The target is a GntR family transcriptional regulator from Holdemania, and the sequence used may be just one domain of the protein.

Target sequence: MFTIDQHSRQPIYEQLKEQIIRYVSLGVLQPQDRMPSVRILARELGINPNTVVKTYQELEDEGILVTEPKKGFFVSDQNVHSILYQRQKEEFRKAVIRCQEIGISEDDAQKIVREVYEGKQG

The site is made largely of loops: the N-terminal Met1, Phe2 and Thr3, and the stretch from Gly27 to Ser37, which includes Val28, Leu29, Gln30, Asp33 and Pro36. Neighboring helices contribute Arg22, Tyr23 and Leu26 on one hand, and Ile40, Arg43, Glu44 and Leu45 on the other. The starting design is a helical minibinder of 89 residues that faces this surface with its first two helices.

Starting binder: SNKKIVKLMALIMMALESLLSRVGKEGQKIAIALMRQVQLLTNNRENPVAKLRKIIDEYEKHFKGVDEEARRALERLRALLKEVEAEES

Computed backbone of the complex, before any changes:
Amino acid sequence: MFTIDQHSRQPIYEQLKEQIIRYVSLGVLQPQDRMPSVRILARELGINPNTVVKTYQELEDEGILVTEPKKGFFVSDQNVHSILYQRQKEEFRKAVIRCQEIGISEDDAQKIVREVYEGKQG
Amino acid sequence: SNKKIVKLMALIMMALESLLSRVGKEGQKIAIALMRQVQLLTNNRENPVAKLRKIIDEYEKHFKGVDEEARRALERLRALLKEVEAEES
């Protein structure tokens, strides 16, 4: 289900984290879904179990996963989509700041936003 | 083997995910539904090979004609499926 690129400059735990976030955002992983156990996922990917633990714990700290005693990690059923929405808004804010730093005007930025929204998904 | 089945599931997920930016809304819904079916198989102890074959058949039905990348992905999926099925006999 998940893949890693050991030649990437991106750390493995970050690659897994981004994939999990993307799958929850798309609805492939749904609220209350059970995540693969740390042991099984680490074995299947050929990676250190501590890397999987780090990934799951960071997602739990962010409210995207939840630990159930004796059952493992699950996709959170409360606020997960609101958390992902706020995360996406913050990434957009950062991108706008970078545009501002290189001199893209507010008028040009607004024009781009309007053009993207007018070119609706198909 | 179990290792090849895991690899096949990962390749199916990659091929479907890659389609999401290249197809319209109806195609996106189909691709996400197939990704969901693969996800549900990862926690199942039963042999998933027949279900994976069906998922690849649906990929071919809906996405073979989208572009050259989709066609090449289908070829890779069919090749690995054939290896997985041969190991079961």

Every structure and every effect on binding described here is computed, not measured. Each trial makes one or more replacements in the parent, the best design up to that point, and is compared with it.

The first trial, V6T, leaves predicted affinity about where it was. The binder's Val6, in helix 1, rests against the target's Glu44, and threonine does the same. The two side chains have nearly the same shape, and the added hydroxyl brings no evident benefit. Valine stays.

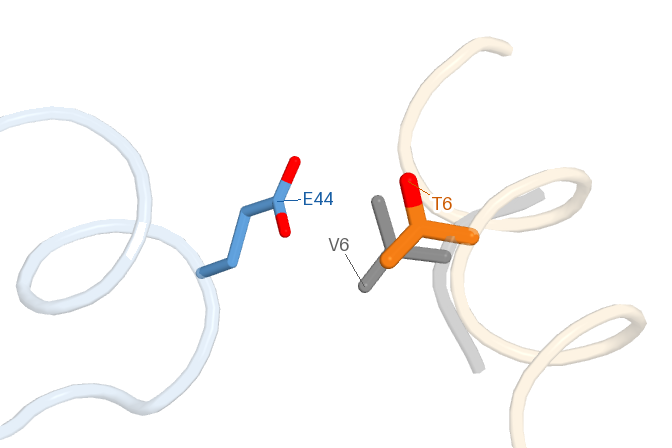
V6T beside the target's Glu44, with the old side chain in gray, the new one in orange and target residues in blue. In every panel, a dashed line is a polar contact in that particular model; the text goes by what most predictions agree on, which may be fewer bonds.

E17R+K25M+R36K+Q39E is computed to be very unfavorable. In the parent, Glu17 of helix 1 forms a salt bridge with the target's Arg22. On helix 2, Arg36 pairs with the target's Asp33, Gln39 lies against its Met1 and Leu29, and Lys25 has no lasting contact. The variant cannot be placed reliably on the target. Putting an arginine opposite Arg22 could well hurt, but the four replacements cannot be separated here, and all are discarded.

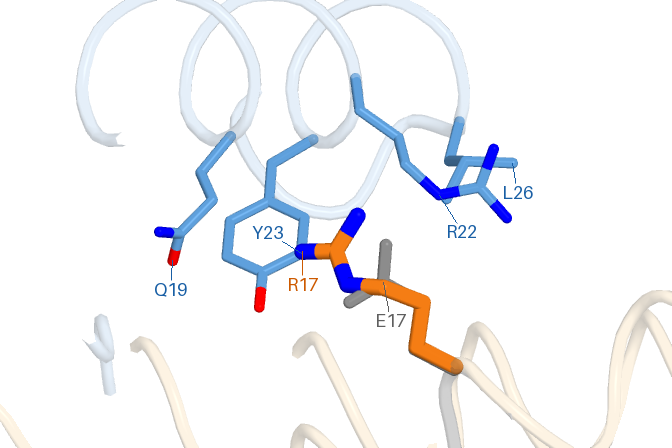
E17R laid onto the parent's pose, near the target's Gln19, Arg22, Tyr23 and Leu26.

With R36H alone, predicted affinity falls steeply. Besides its salt bridge to Asp33, the binder's Arg36 hydrogen-bonds to the target's Val28 backbone and to Gln30, and it also leans on Gln30. Histidine is shorter and mostly neutral, so it probably cannot serve all these partners, and no dependable binding mode emerges.

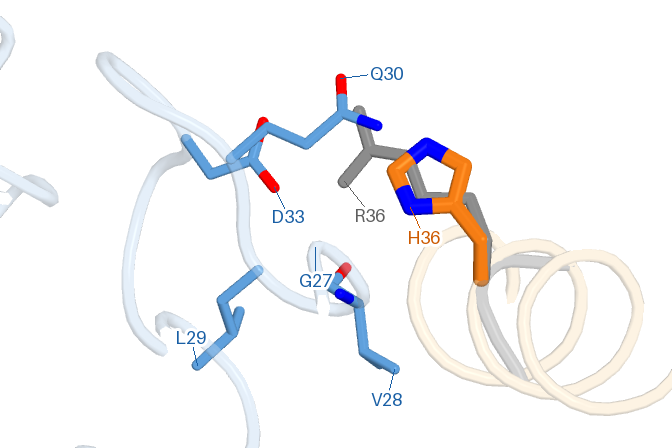
R36H laid onto the parent's pose, with the target's loop from Gly27 to Asp33.

R36K is far inferior by the score, again with no trustworthy placement of the binder. Lysine keeps the positive charge, so charge alone appears insufficient. Arginine's flat guanidinium group can donate hydrogen bonds in several directions across the target's loop, an arrangement that a single amino group is unlikely to reproduce.

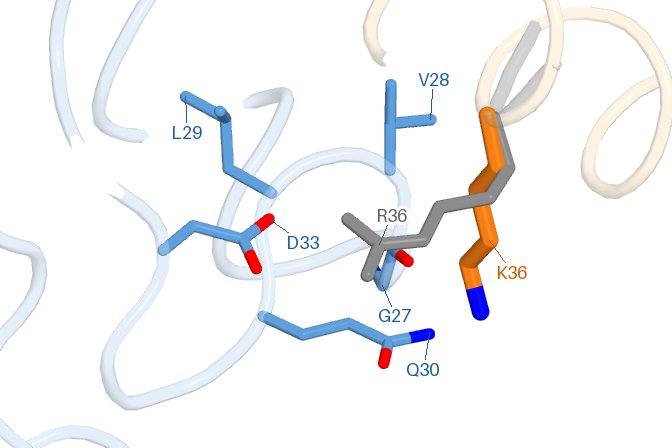
R36K laid onto the parent's pose, facing the target's Val28, Gln30 and Asp33.

R36Y is predicted to be very harmful. Tyrosine offers bulk and a hydroxyl but no charge to pair with the target's Asp33, and the modelled complex is once more uncertain. Three quite different side chains give the same result, which suggests that the loop needs arginine's combination of reach, charge and hydrogen-bond donors. The parent keeps Arg36.

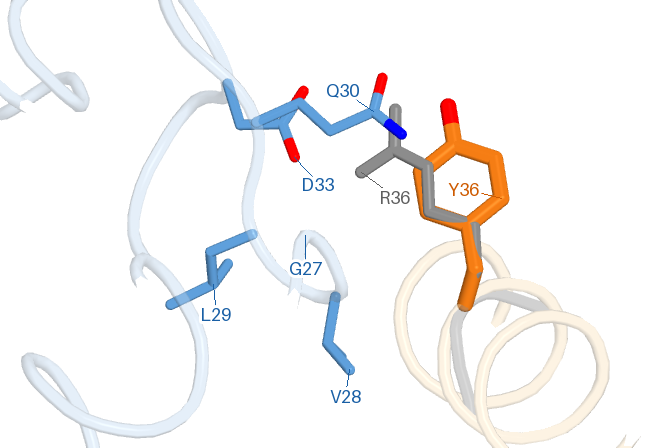
R36Y laid onto the parent's pose, alongside the target's Val28, Gln30 and Asp33.

M14Q brings a large rise in predicted affinity. The binder's Met14, in helix 1, sits against the target's Thr3, and glutamine keeps that contact. A polar amide may suit a threonine neighbor better than a hydrophobic methionine does, but the contacts do not account for a gain of this size. This variant becomes the parent.

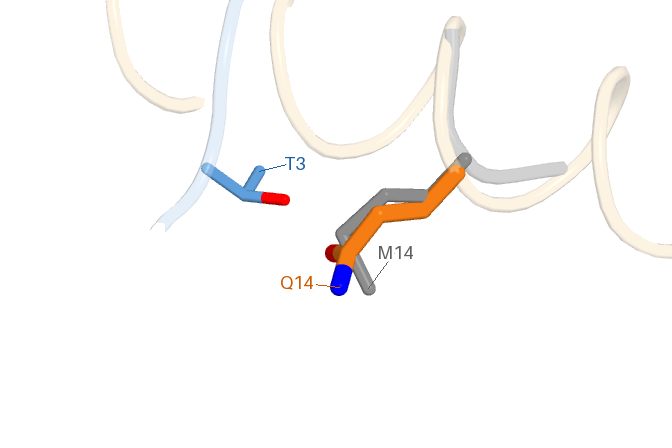
M14Q next to the target's Thr3.

Q14M+I32T+M35K+Q39R is computed to be strongly unfavorable. It undoes the last gain and makes helix 2 more polar where the binder's Ile32 meets the target's Leu26, its Met35 covers Tyr23 and Val28, and its Gln39 meets Met1 and Leu29. No reliable complex results. Two new positive charges against a largely nonpolar surface are a plausible cause, alongside the loss of Gln14, and the set is dropped.

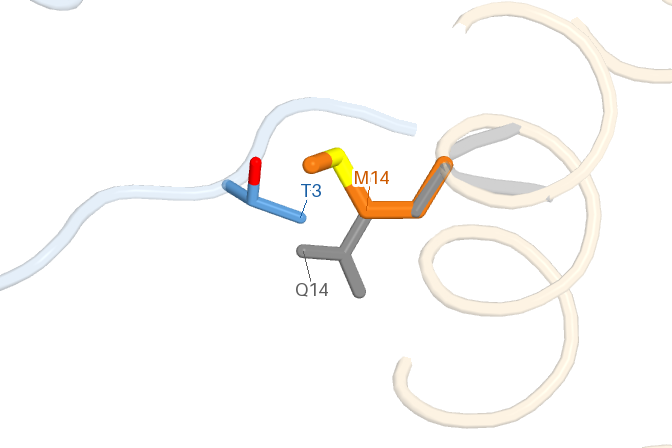
Q14M laid onto the parent's pose, beside the target's Thr3.

Q39Y is predicted to be helpful. Tyrosine keeps glutamine's contacts with the target's Met1 and Leu29, extends to Asp33 and hydrogen-bonds to the backbone of Arg34. A ring probably covers this nonpolar patch better than an amide does. Elsewhere, the binder's Arg45 gains a salt bridge with the target's Glu44, while Arg36 loses its packing against Val28. Tyr39 is carried forward.

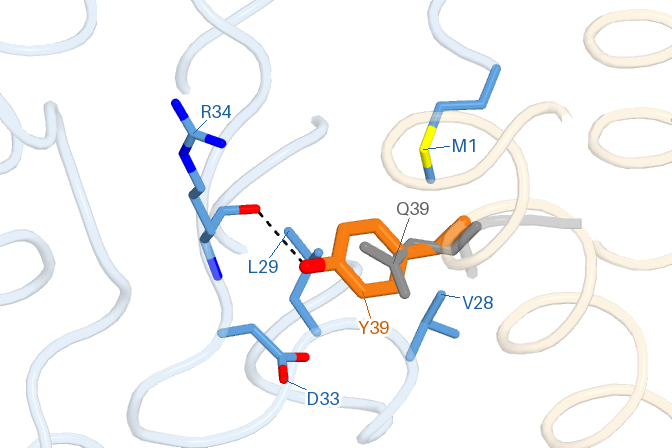
Q39Y among the target's Met1, Val28, Leu29, Asp33 and Arg34.

M9A+M13W+S21Q+Y39F comes out level with the parent by the score. The binder's Trp13 keeps methionine's contacts with the target's Met1 and Tyr23, reaches Val28, and adds hydrogen bonds to Tyr23 and the Met1 backbone. Against that, Phe39 gives up the bond to Arg34, positions 9 and 21 lose their faint contacts, and the binder's Gln14 and Leu20 no longer rest on Thr3 and Leu26. Gains and losses may cancel, and the parent is unchanged.

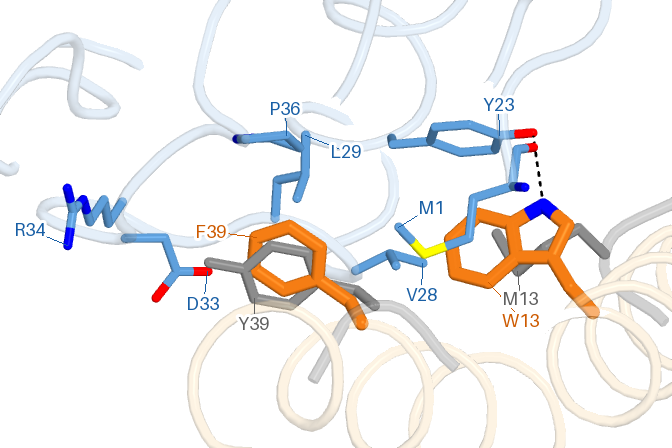
Y39F and M13W with the target's Met1, Tyr23, Val28, Leu29, Asp33, Arg34 and Pro36.

Predicted affinity rises with A10Q+Y39F+T42I+P48R. Where the binder's Ala10 only grazed the target's N terminus, Gln10 lies against Met1 and hydrogen-bonds to the Phe2 backbone. Phe39 trades its contacts with Met1, Asp33 and Arg34 for Phe2 and Pro36, keeping Leu29. Ile42 extends threonine's contact with Met1 to Phe2 and Pro36, and Arg48 in helix 3 forms a salt bridge with the target's Glu44, where proline had no lasting contact.

The binder's Val6 and Met9 also settle against Met1, although Arg36 loses its hydrogen bond to Gln30 and Asn43 its bond to the Arg34 backbone. A more complete hydrophobic enclosure of the target's N terminus is a reasonable explanation, but no single replacement can take the credit. All four enter the parent.

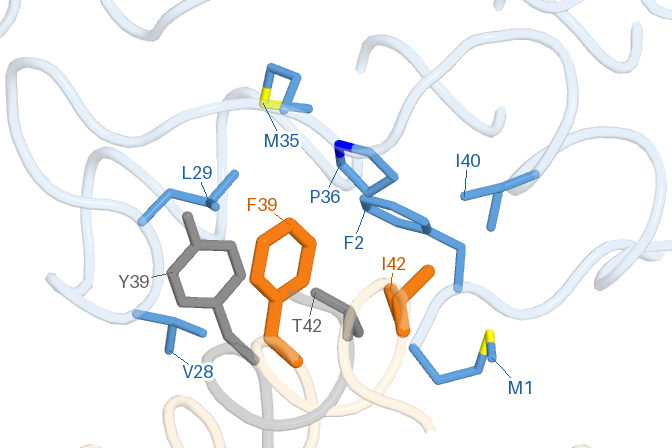
Y39F and T42I with the target's Met1, Phe2, Val28, Leu29, Met35, Pro36 and Ile40.

N2E+Q10A+A15G+F39W is inferior by the score. The binder's Trp39 touches more of the target than phenylalanine did, adding Met1, Tyr23 and Met35. However, Ala10 cannot hydrogen-bond to the Phe2 backbone, and the binder's Glu2 brings a negative charge close to the target's Glu44. Gly15 faces no target residue but may weaken helix 1. Whichever matters most, the broader aromatic contact does not compensate, and the variant is set aside.

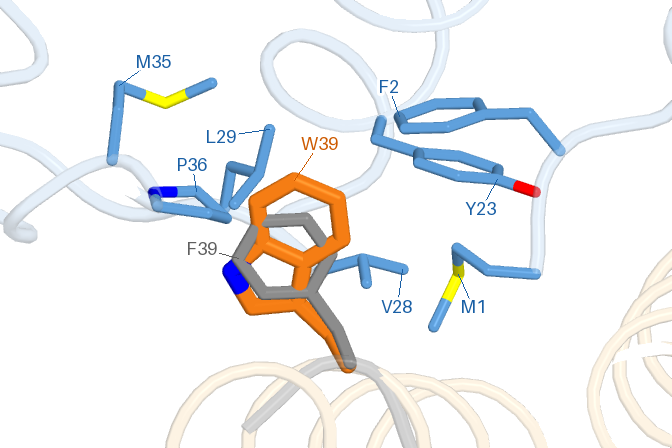
F39W surrounded by the target's Met1, Phe2, Tyr23, Val28, Leu29, Met35 and Pro36.

I32W causes a large fall in predicted affinity. The binder's Ile32 now sits against the target's Val28, whereas tryptophan only brushes Val28 and Leu26. The larger side chain thus makes the poorer contact, suggesting that a rigid indole does not fit this edge of the loop. Isoleucine is retained.

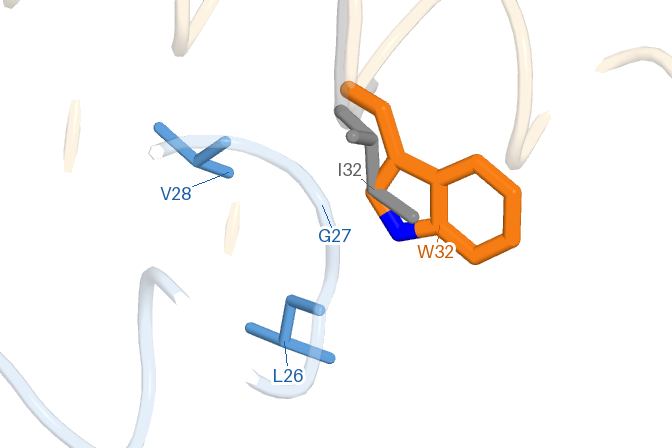
I32W near the target's Leu26, Gly27 and Val28.

E17R+R36H+N43Q+R45A is predicted to be very harmful. The binder's Arg17 hydrogen-bonds to the target's Tyr23 but forfeits the salt bridge with Arg22. His36 makes hydrogen bonds to Gln30 and Asp33, yet lacks arginine's salt bridge and its bond to the Val28 backbone. The binder's Gln43 gains a bond to the Arg34 backbone, and Ala45 removes a positive charge near the target's Arg43, but positions 6, 9 and 10 lose their packing on Met1. The two lost salt bridges are likely contributors, consistent with R36H alone, and nothing is kept.

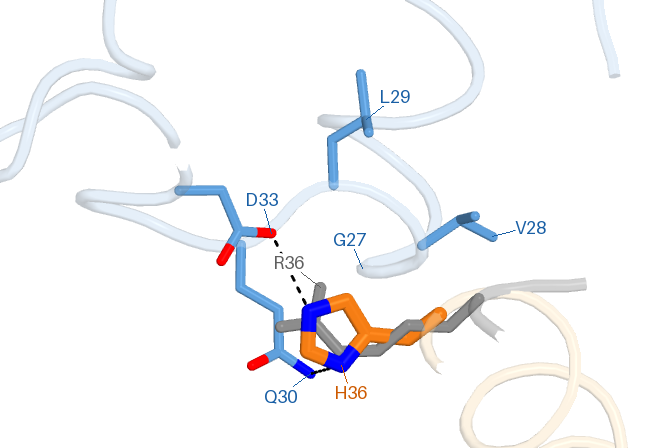
R36H against the target's Gly27, Val28, Leu29, Gln30 and Asp33.

I32V is predicted to be harmless, though no improvement. Valine maintains the contact with the target's Val28 and also meets Gly27. Taken with the tryptophan result, this suggests that a compact, branched hydrophobic side chain is enough here. The parent keeps Ile32.

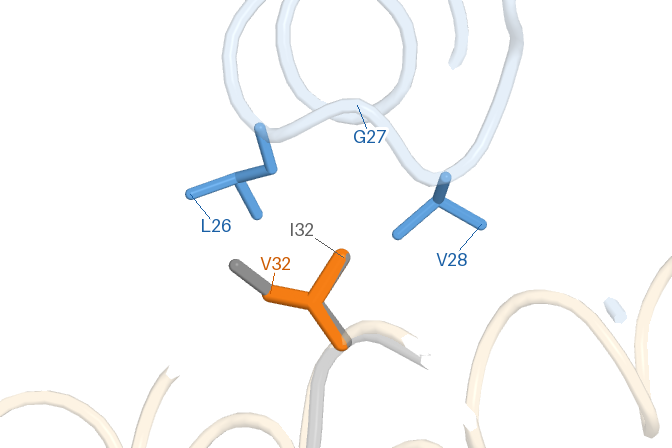
I32V beside the target's Leu26, Gly27 and Val28.

L20A makes little difference to predicted affinity. The binder's Leu20, in helix 1, lies against the target's Leu26, and alanine loses that contact. A pair of leucines looks useful in a model, but this one apparently contributes little. The replacement is not adopted.

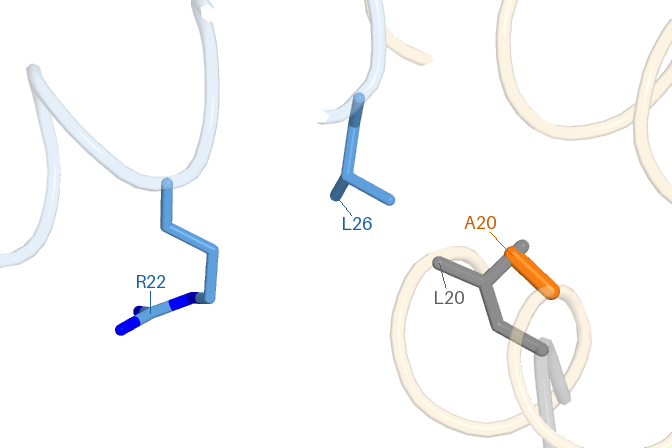
L20A near the target's Arg22 and Leu26.

Q10A+Q14P+F39Y+I42T is computed to be unfavorable. The binder's Ala10 loses the hydrogen bond to the target's Phe2 backbone, and Pro14 loses one that Gln14 makes to Thr3 in this parent. Proline may also distort helix 1. Tyr39 regains the bond to the Arg34 backbone, but both it and Thr42 let go of Phe2 and Pro36. The hold on the N terminus appears looser, and the parent stands.

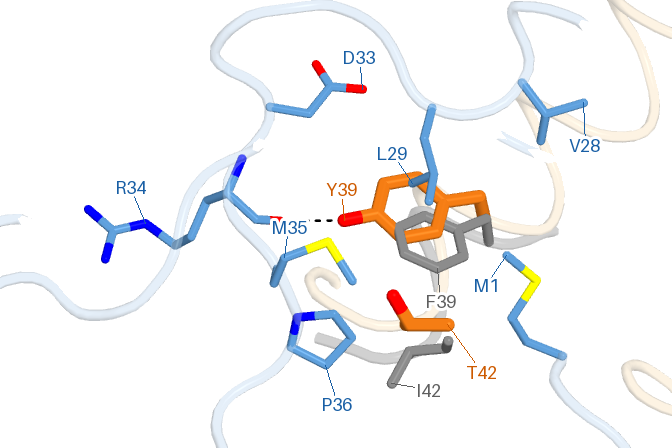
F39Y and I42T with the target's Met1, Leu29, Asp33, Arg34 and Pro36.

Predicted affinity falls with N2E+Q10A+F39Y+I42T. The binder keeps Gln14 this time, and its Glu2 makes no lasting contact. Again the bond to the target's Phe2 backbone disappears, along with the packing of positions 39 and 42 on Phe2 and Pro36. New hydrogen bonds from the binder's Glu17 to Tyr23 and from Arg36 to Gln30 do not make up for it. The recurring loss points to Gln10, Phe39 and Ile42 as a useful group, without ranking them, and they stay.

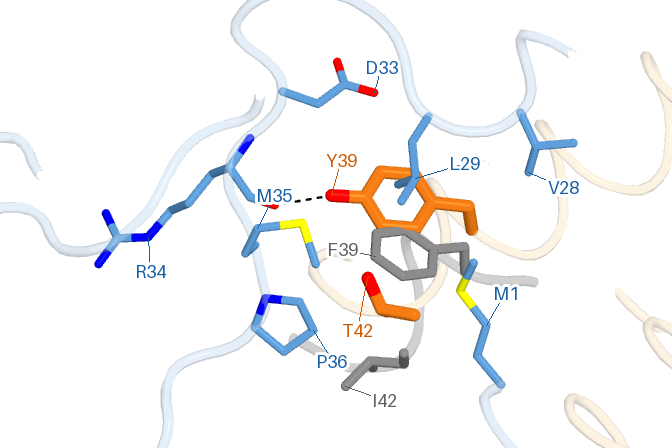
F39Y and I42T near the target's Met1, Val28, Leu29, Arg34, Met35 and Pro36.

L20D is computed to be neutral. Aspartate loses the contact with the target's Leu26 and gains no steady partner, and the binder's Met35 no longer rests on Tyr23. That both alanine and a charged residue are tolerated suggests that position 20 is peripheral. Leucine remains.

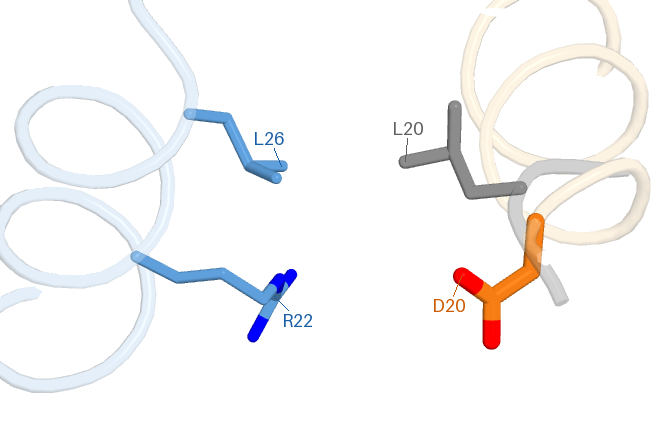
L20D close to the target's Arg22 and Leu26.

E17D is about equal to the parent by the score. The shorter aspartate loses glutamate's packing against the target's Arg22 but preserves the salt bridge, so the charge seems to matter more than the length. Glu17 stays.

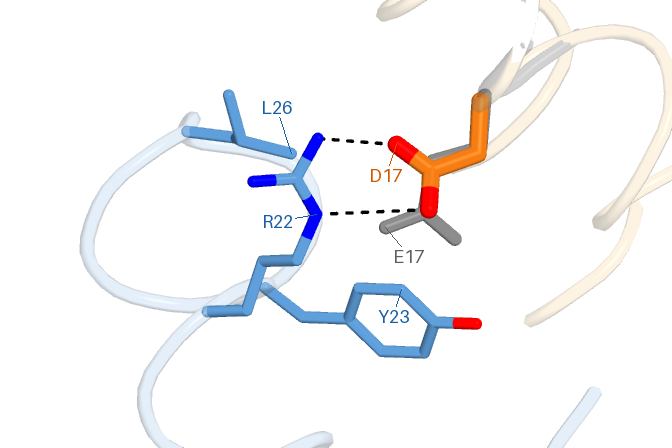
E17D facing the target's Arg22, Tyr23 and Leu26.

The best design overall carries A10Q+M14Q+Q39F+T42I+P48R relative to the start. It is far superior to the starting design by the score, and its interface is predicted with confidence.

Final binder: SNKKIVKLMQLIMQALESLLSRVGKEGQKIAIALMRQVFLLINNRENRVAKLRKIIDEYEKHFKGVDEEARRALERLRALLKEVEAEES

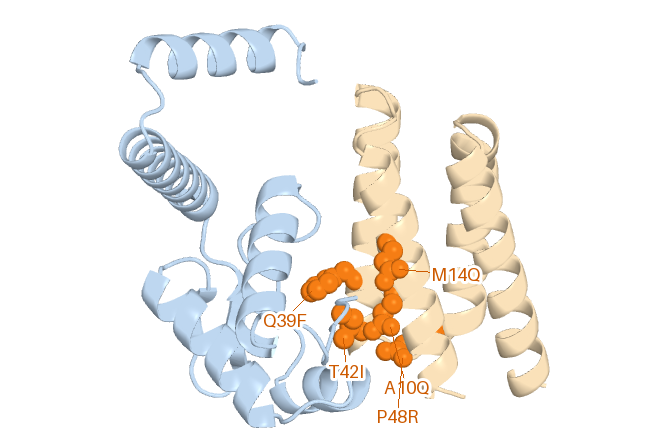
The final complex, with the target in pale blue, the binder in pale orange and the side chains that differ from the start as orange spheres.

The predictions favor a binder that holds both the target's N terminus and its loop from Val28 to Pro36. The clearest single preferences are arginine at binder position 36, for Asp33 and the Val28 backbone, and glutamine over methionine at 14, beside Thr3. An aromatic ring suits position 39. The best combination places phenylalanine there and isoleucine at 42, both against the target's Phe2 and Pro36, with glutamine at 10 bonding to the Phe2 backbone. Position 32 takes isoleucine or valine against Val28, and either acidic residue serves at 17, opposite Arg22. The binder's Met13 and Met35 cover the target's Tyr23, and its Arg48 pairs with Glu44, though their separate contributions are untested. Position 20 is permissive.

The predictions argue against replacing Arg36, even with lysine, and against tryptophan at 32. With less certainty, since these came in groups, they also disfavor a positive charge at 17, charged side chains at 35 and 39, and trimming the residues that enclose the target's Met1 and Phe2.